User: A glutamate in a loop between helices forms a salt bridge with an antibody Fv. It belongs to the target, a DUF7739 domain-containing protein from Streptomyces. How should I read mutations around this site?

Target: MSSWSISHGTSEGGRLHCAYGSTAVLARHLAHVLSAADWRSIKWVFDRPRGAPFAVADTAASRIADVLYRACGHELMPEVWAVMAYDLAVTADRAAGSREPWTWT

Starting Fv: VH: EVKLVESGGGLVKPGGSLKLSCTASGISIKYKQMSWVRQIPEKRLEWVASINVIGRPYYPDSVKGRFTISRDNVRNILYLQMSSLRSEDTALYYCARGIGFGYWGQGTLVTVSS VL: DIVMTQAAFSNPVTLGTSASISCRSTKSFDPSDLFYDLYWYLQKPGQSPQLLIYQISKRVSGVPDRFSSSGSGTDFTLRISRVEAEDVGVYYCAQSYGYTTTFGGGTKLEIK

Folding the sequences together gives this model.
Amino acid sequence: MSSWSISHGTSEGGRLHCAYGSTAVLARHLAHVLSAADWRSIKWVFDRPRGAPFAVADTAASRIADVLYRACGHELMPEVWAVMAYDLAVTADRAAGSREPWTWT
Amino acid sequence: EVKLVESGGGLVKPGGSLKLSCTASGISIKYKQMSWVRQIPEKRLEWVASINVIGRPYYPDSVKGRFTISRDNVRNILYLQMSSLRSEDTALYYCARGIGFGYWGQGTLVTVSS
Amino acid sequence: DIVMTQAAFSNPVTLGTSASISCRSTKSFDPSDLFYDLYWYLQKPGQSPQLLIYQISKRVSGVPDRFSSSGSGTDFTLRISRVEAEDVGVYYCAQSYGYTTTFGGGTKLEIK
Repeated sequence: MSSWSISHGTSEGGRLHCAYGSTAVLARHLAHVLSAADWRSIKWVFDRPRGAPFAVADTAASRIADVLYRACGHELMPEVWAVMAYDLAVTADRAAGSREPWTWT
Repeated sequence: EVKLVESGGGLVKPGGSLKLSCTASGISIKYKQMSWVRQIPEKRLEWVASINVIGRPYYPDSVKGRFTISRDNVRNILYLQMSSLRSEDTALYYCARGIGFGYWGQGTLVTVSS
Repeated sequence: DIVMTQAAFSNPVTLGTSASISCRSTKSFDPSDLFYDLYWYLQKPGQSPQLLIYQISKRVSGVPDRFSSSGSGTDFTLRISRVEAEDVGVYYCAQSYGYTTTFGGGTKLEIK
């Protein structure tokens, strides 16, 4: 009912907590600033049912991080959502760098 | 209000060096891609450097190896270190914020001449 | 390398009528291309460029709806309906691919 707990690259590390509502609003901003192709490449992560854990392979996490960094850096991304996109991208990037799954629980 | 102010331009001889600065106010540059774009006299625009939100720099072949973009997110300043300058580097150099270059400064003039 | 081509001048237009500015790229846009974008900028006399359009056809907030843009493949068009005196300046297209951006040569909009 409250939030996703998102891995920081290892299951033993700290986790990023994102309210379900916040991830939904972030998704709308991502769709606005990203091209249709770039959004489509990551949309499936944001479409996952609330409260249903999933994992993303390290190679896919690496790609998602790159798309999120691009969205973060877009001039039309409001700063509050740029910060959230950045923090999310870092978690995916660290998972990819550690060659571990990026997990949302 | 976002405001970008470039400085450090001037006259320099071929082979010389010059460091440009861009001071941003109204928003932190930490979460934005920052870029330098130059305008060659009589209107041509050319992208010359970008640095993304995680500090990775990108350059076109025309300046790669000679120019270095960097950022100081604490002071909110973007830099362009130029070396091995050539006459074709003569231009008005703009600082631009964000992917898509949503805000531009006024530019600082670099003249490379013997 | 990618080259973006624009005519240096538009046909002069009468205030209140429509103008079109064309841009052609040597690299064909595929809708499935990732990290691709197409921009339009206006540089008014004595000013820095300003972003009008991103992602081929999206207007930046505050840009009047009389500006529109479309295109695909290699050909892109900016259309200005009901041209006003304040629209005078040079219009640049730019194509980005990853972190690389290439500008067109600019098209000067002239009023009769």

Model: Every complex here is a computed model, so the outcomes are predictions too. Each variant is compared with the template, the best design so far. Numbering is sequential along each chain; antibody residues are marked heavy or light, and unmarked ones are the target's.

User: What does heavy Tyr31 to Phe do?

Model: The tyrosine rests against Val83 and Tyr86. The variant ranks worse. Phenylalanine keeps both partners and adds Cys72, so the contacts don't explain the cost of removing the hydroxyl.

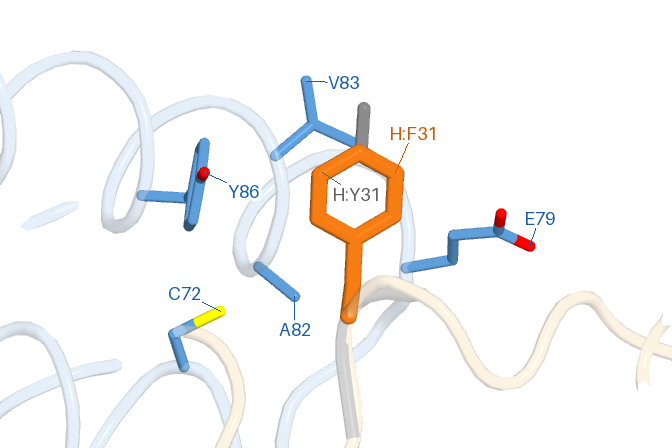
Heavy Tyr31 to Phe near Cys72, Val83 and Tyr86, with the old side chain gray, the new one orange and target residues blue. In every panel, a dashed line is a polar contact in that particular model; the description keeps to bonds found in a majority of the models.

User: And heavy Gly98 to Phe?

Model: The glycine only grazes Gly73 and Glu75. The modelled interface deteriorates sharply, and no reliable pose emerges. There is probably no room for a ring.

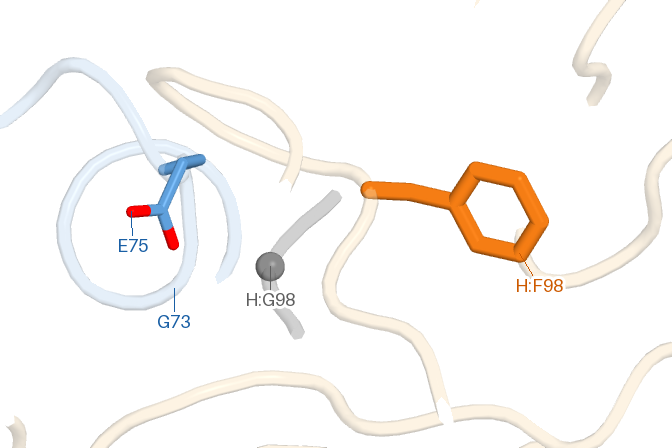
Heavy Gly98 to Phe, overlaid on the template's pose, near Gly73 and Glu75.

User: What about light Phe35 to Trp?

Model: The phenylalanine lies against Asp66, Val67 and Arg70, while its backbone hydrogen-bonds to Asp38. Tryptophan ranks far worse. Its placement is uncertain, but the larger ring may overfill this spot.

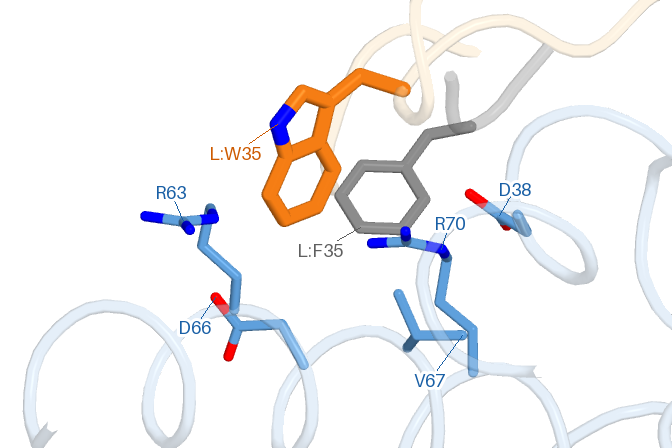
Light Phe35 to Trp among Asp38, Asp66, Val67 and Arg70.

User: Heavy Val53 to Leu?

Model: The valine nestles among Tyr69, Cys72 and Tyr86. The mutation is predicted to be strongly deleterious. The complex has no dependable geometry, perhaps because leucine reaches too far.

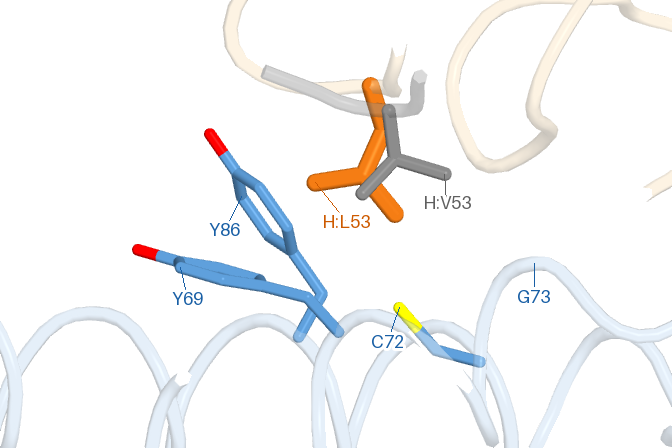
Heavy Val53 to Leu beside Tyr69, Cys72 and Tyr86.

User: How about heavy Lys32 to Glu with light Gln55 to Val?

Model: The lysine hydrogen-bonds to the backbone of His74 and Met77; the glutamine does likewise with Val33 and Leu34, and touches Ser35. Together the mutations rank far worse, with no trustworthy pose. Neither new side chain can donate to backbone carbonyls, a plausible cause, though their effects can't be separated.

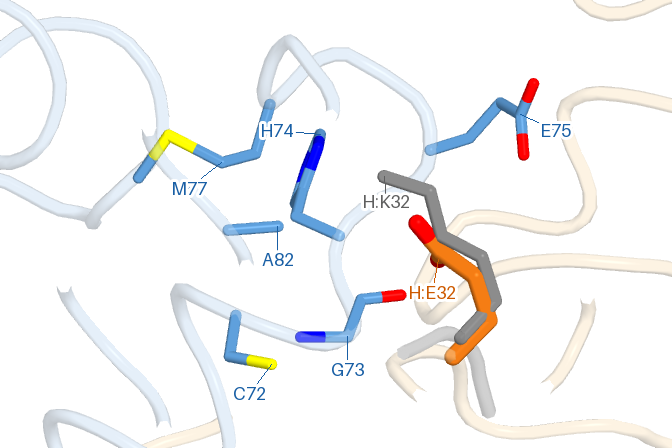
Heavy Lys32 to Glu, overlaid on the template's pose, near His74 and Met77.

User: And heavy Val53 to Ile?

Model: This again replaces the valine touching Tyr69, Cys72 and Tyr86. The modelled interface deteriorates badly, leaving the pose unresolved. Isoleucine keeps valine's branching but, like leucine, adds a carbon, which suggests a size limit.

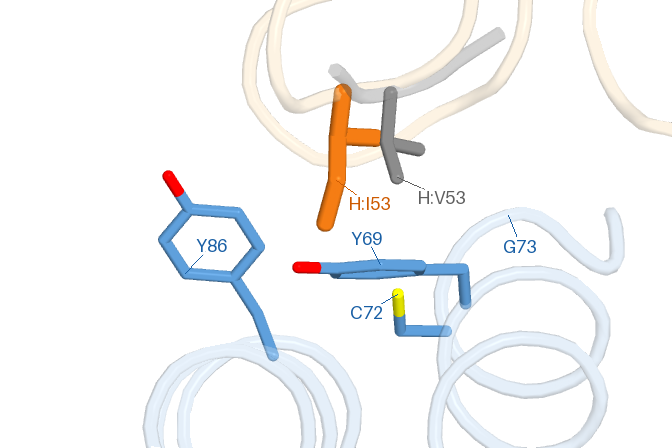
Heavy Val53 to Ile beside Tyr69, Cys72 and Tyr86.

User: What happens with heavy Lys32 to Leu?

Model: The lysine bonds to the backbone of His74 and Met77. Leucine ranks worse. It merely brushes Gly73 and His74, and heavy Arg97 loses its salt bridge to Glu75, although that glutamate gains hydrogen bonds from the heavy backbone. The lysine's amine probably keeps this loop aligned.

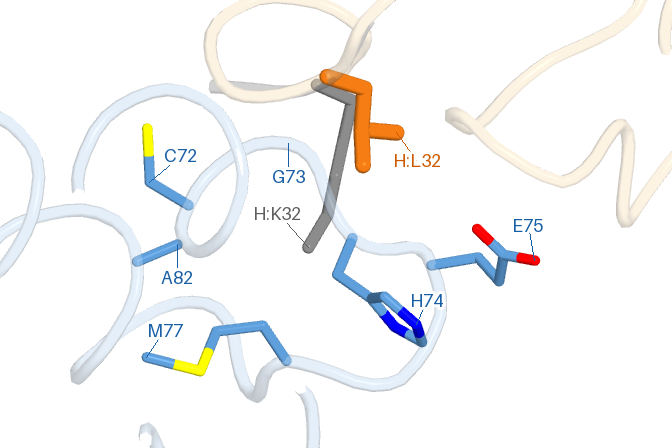
Heavy Lys32 to Leu near Gly73, His74 and Met77.

User: Heavy Ile54 to Glu with light Pro31 to Asp?

Model: The isoleucine contacts Tyr69, and the proline skims Ala37 and Arg40. This variant ranks far better and becomes the template. The aspartate makes a backbone hydrogen bond to Arg40, while the glutamate retains Tyr69 but approaches the like charges of Asp66 and Asp93. The new bond may help, but neither mutation can be credited alone.

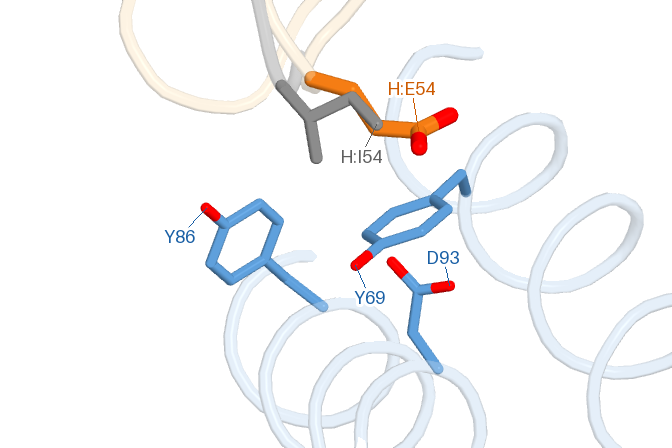
Heavy Ile54 to Glu near Tyr69, Tyr86 and Asp93.

User: Light Tyr54 to Asp with light Ser96 to Leu?

Model: The tyrosine hydrogen-bonds to His32 and touches Leu76; the serine scarcely reaches Arg70. The pair is predicted to be strongly deleterious. Aspartate bonds to His74 and keeps Leu76, while leucine meets Arg70. Either losing the ring or crowding Arg70 could be responsible.

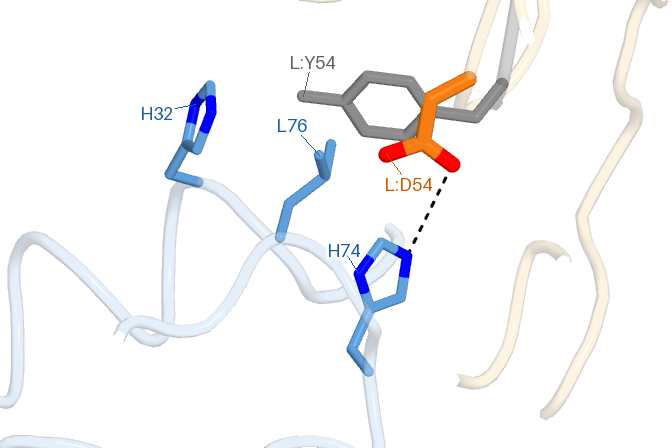
Light Tyr54 to Asp beside His32, His74 and Leu76.

User: What does heavy Arg97 to His do?

Model: The arginine forms the salt bridge with Glu75. Histidine ranks far worse. Shorter and mostly uncharged, it hardly reaches the glutamate, and some backbone pairing with Gly73 and Glu75 disappears. The bridge likely steadies its surroundings.

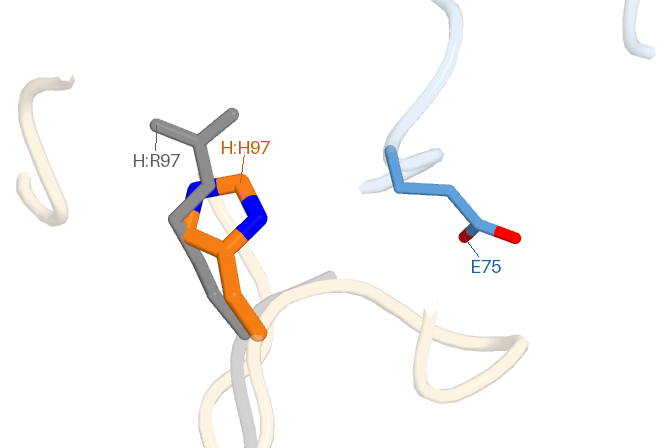
Heavy Arg97 to His beside Glu75.

User: And light Tyr99 to Arg?

Model: The tyrosine has only marginal contact with Arg70. The modelled interface deteriorates greatly. Arginine gains a salt bridge to Asp66, but light Gly98 loses its backbone hydrogen bond to Arg70, possibly a poor trade.

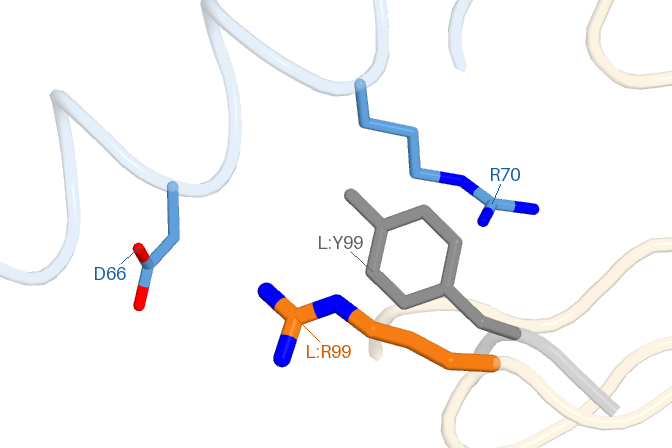
Light Tyr99 to Arg near Asp66 and Arg70.

User: Heavy Arg97 to Tyr with heavy Ile99 to Phe?

Model: The arginine pairs with Glu75. The isoleucine lies over Arg70, Gly73 and His74, bonding backbone to backbone with Gly73 and Glu75. The variant ranks far worse. Tyrosine touches Glu75, and phenylalanine keeps Arg70 and His74. Losing the charge would fit the histidine result, but the phenylalanine may contribute.

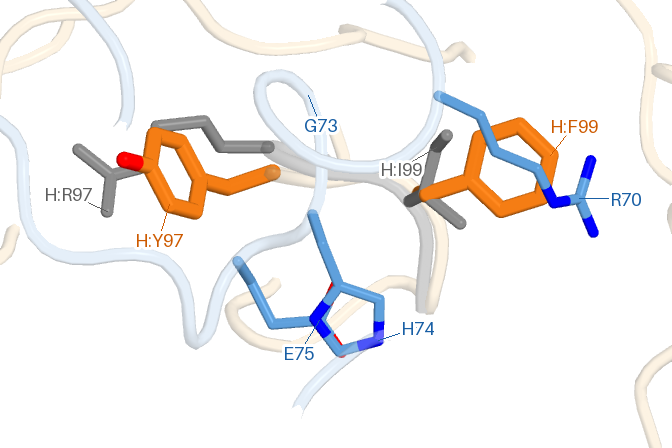
Heavy Arg97 to Tyr and heavy Ile99 to Phe near Arg70, His74 and Glu75.

User: What about heavy Lys32 to Leu on the current template?

Model: Here the lysine bonds to the backbone of Cys72, His74 and Met77 and touches Gly73. The mutation is predicted to be strongly deleterious. No convincing pose results, again suggesting that the loop needs a hydrogen-bond donor.

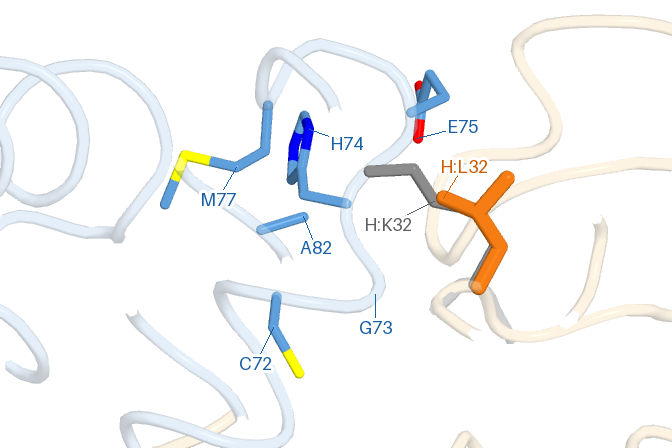
Heavy Lys32 to Leu near Cys72, His74 and Met77.

User: Light Leu34 to Met?

Model: The leucine sits against Ala37. The modelled interface improves, making this the template. Methionine reaches Asp38 and Ser41 as well, probably because its flexible, unbranched chain follows the helix surface more closely.

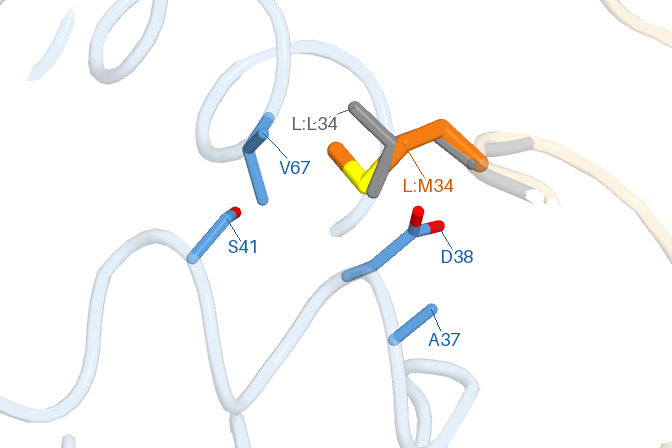
Light Leu34 to Met beside Ala37, Asp38 and Ser41.

User: How does heavy Ile99 to Arg fare?

Model: The isoleucine covers Arg70, Gly73 and His74. Arginine ranks worse. It preserves the backbone bonds and the His74 contact but stops packing against Arg70 and Gly73, perhaps repelled by the target arginine.

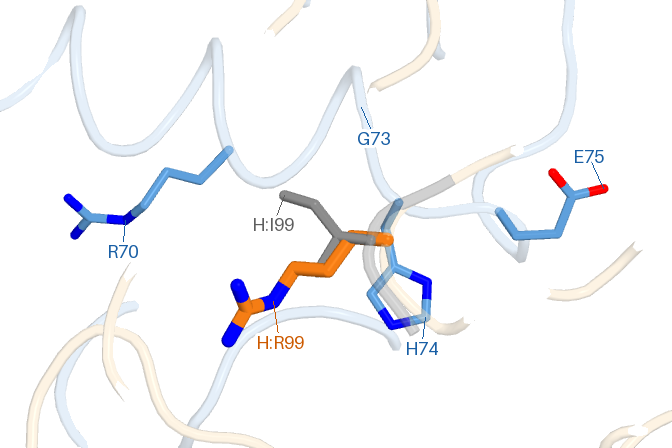
Heavy Ile99 to Arg near Arg70, Gly73 and His74.

User: And light Tyr54 to Phe?

Model: This framework tyrosine hydrogen-bonds to His32 and leans on His74 and Leu76. The mutation is predicted to be beneficial and joins the template. Phenylalanine packs against all of them, suggesting that the ring matters and the hydroxyl is dispensable.

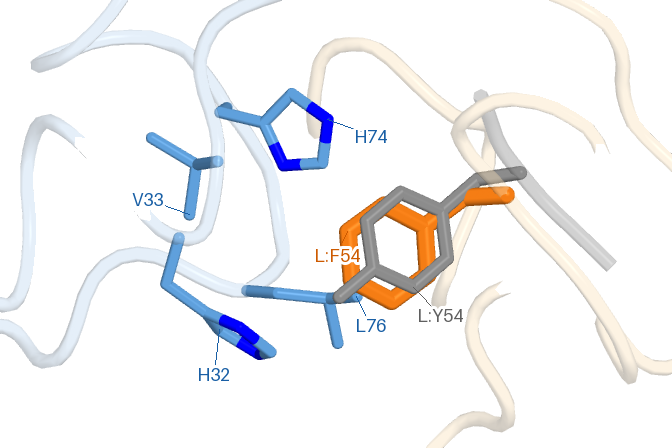
Light Tyr54 to Phe among His32, His74 and Leu76.

User: Heavy Ser28 to Tyr?

Model: The serine just brushes Glu79. The variant ranks about the same, so the template stays. Tyrosine makes equally little contact, as might be expected at the interface's edge.

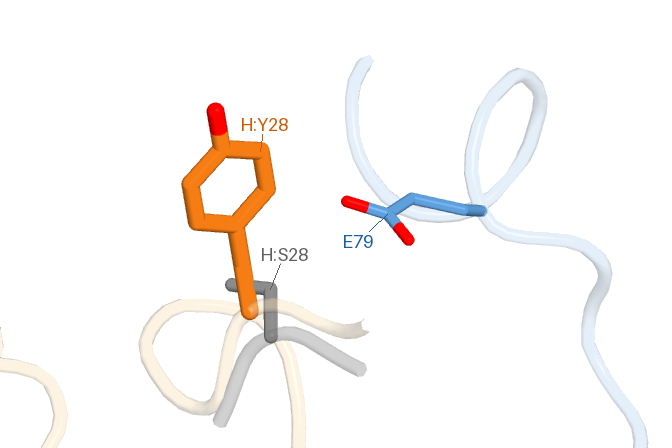
Heavy Ser28 to Tyr near Glu79.

User: What about light Tyr36 to Arg?

Model: The tyrosine lightly touches Ser35 and Arg70. Arginine ranks far worse and finds no stable target partner. Light Asp31 loses its bond to Arg40, and light Gln55 trades Ser35 for bonds to the backbone of Val33 and Leu34. The tyrosine may therefore support its own loop's shape.

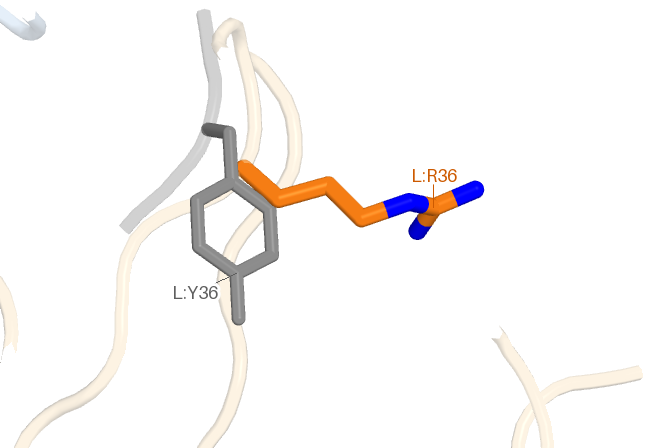
Light Tyr36 to Arg, with no target residue close enough to draw.

User: Which design is best overall?

Model: The one carrying heavy Ile54 to Glu, light Pro31 to Asp, light Leu34 to Met and light Tyr54 to Phe. It ranks far better than the start, with a confidently predicted interface.

Final Fv: VH: EVKLVESGGGLVKPGGSLKLSCTASGISIKYKQMSWVRQIPEKRLEWVASINVEGRPYYPDSVKGRFTISRDNVRNILYLQMSSLRSEDTALYYCARGIGFGYWGQGTLVTVSS VL: DIVMTQAAFSNPVTLGTSASISCRSTKSFDDSDMFYDLYWYLQKPGQSPQLLIFQISKRVSGVPDRFSSSGSGTDFTLRISRVEAEDVGVYYCAQSYGYTTTFGGGTKLEIK

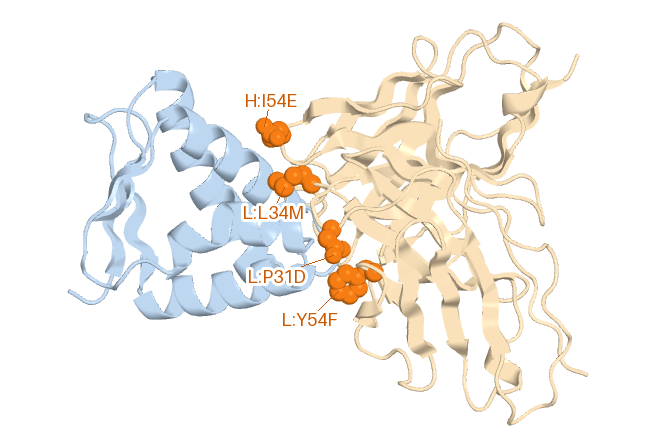
The final complex, with the target pale blue, the antibody pale orange and the mutated side chains as orange spheres.

User: So what does this target want from a binder?

Model: The predictions favor a polar grip on the stretch from Cys72 to Met77: heavy Lys32 donating hydrogen bonds to its backbone, heavy Arg97 bridging to Glu75, and heavy Ile99 pairing backbones while its nonpolar side chain covers Arg70.

Around that, they favor closely fitted packing: heavy Tyr31 and the small heavy Val53 by Tyr86, light Phe35 on Val67, flexible light Met34 along the Ala37 helix, and light Phe54 against His32, His74 and Leu76. Acidic heavy Glu54 and light Asp31 are favored as a pair, their separate effects unknown.

They disfavor extra bulk at heavy Val53, heavy Gly98 or light Phe35, losing the positive side chains of heavy Lys32 or heavy Arg97, and putting arginine in place of heavy Ile99, light Tyr36 or light Tyr99, all near Arg70.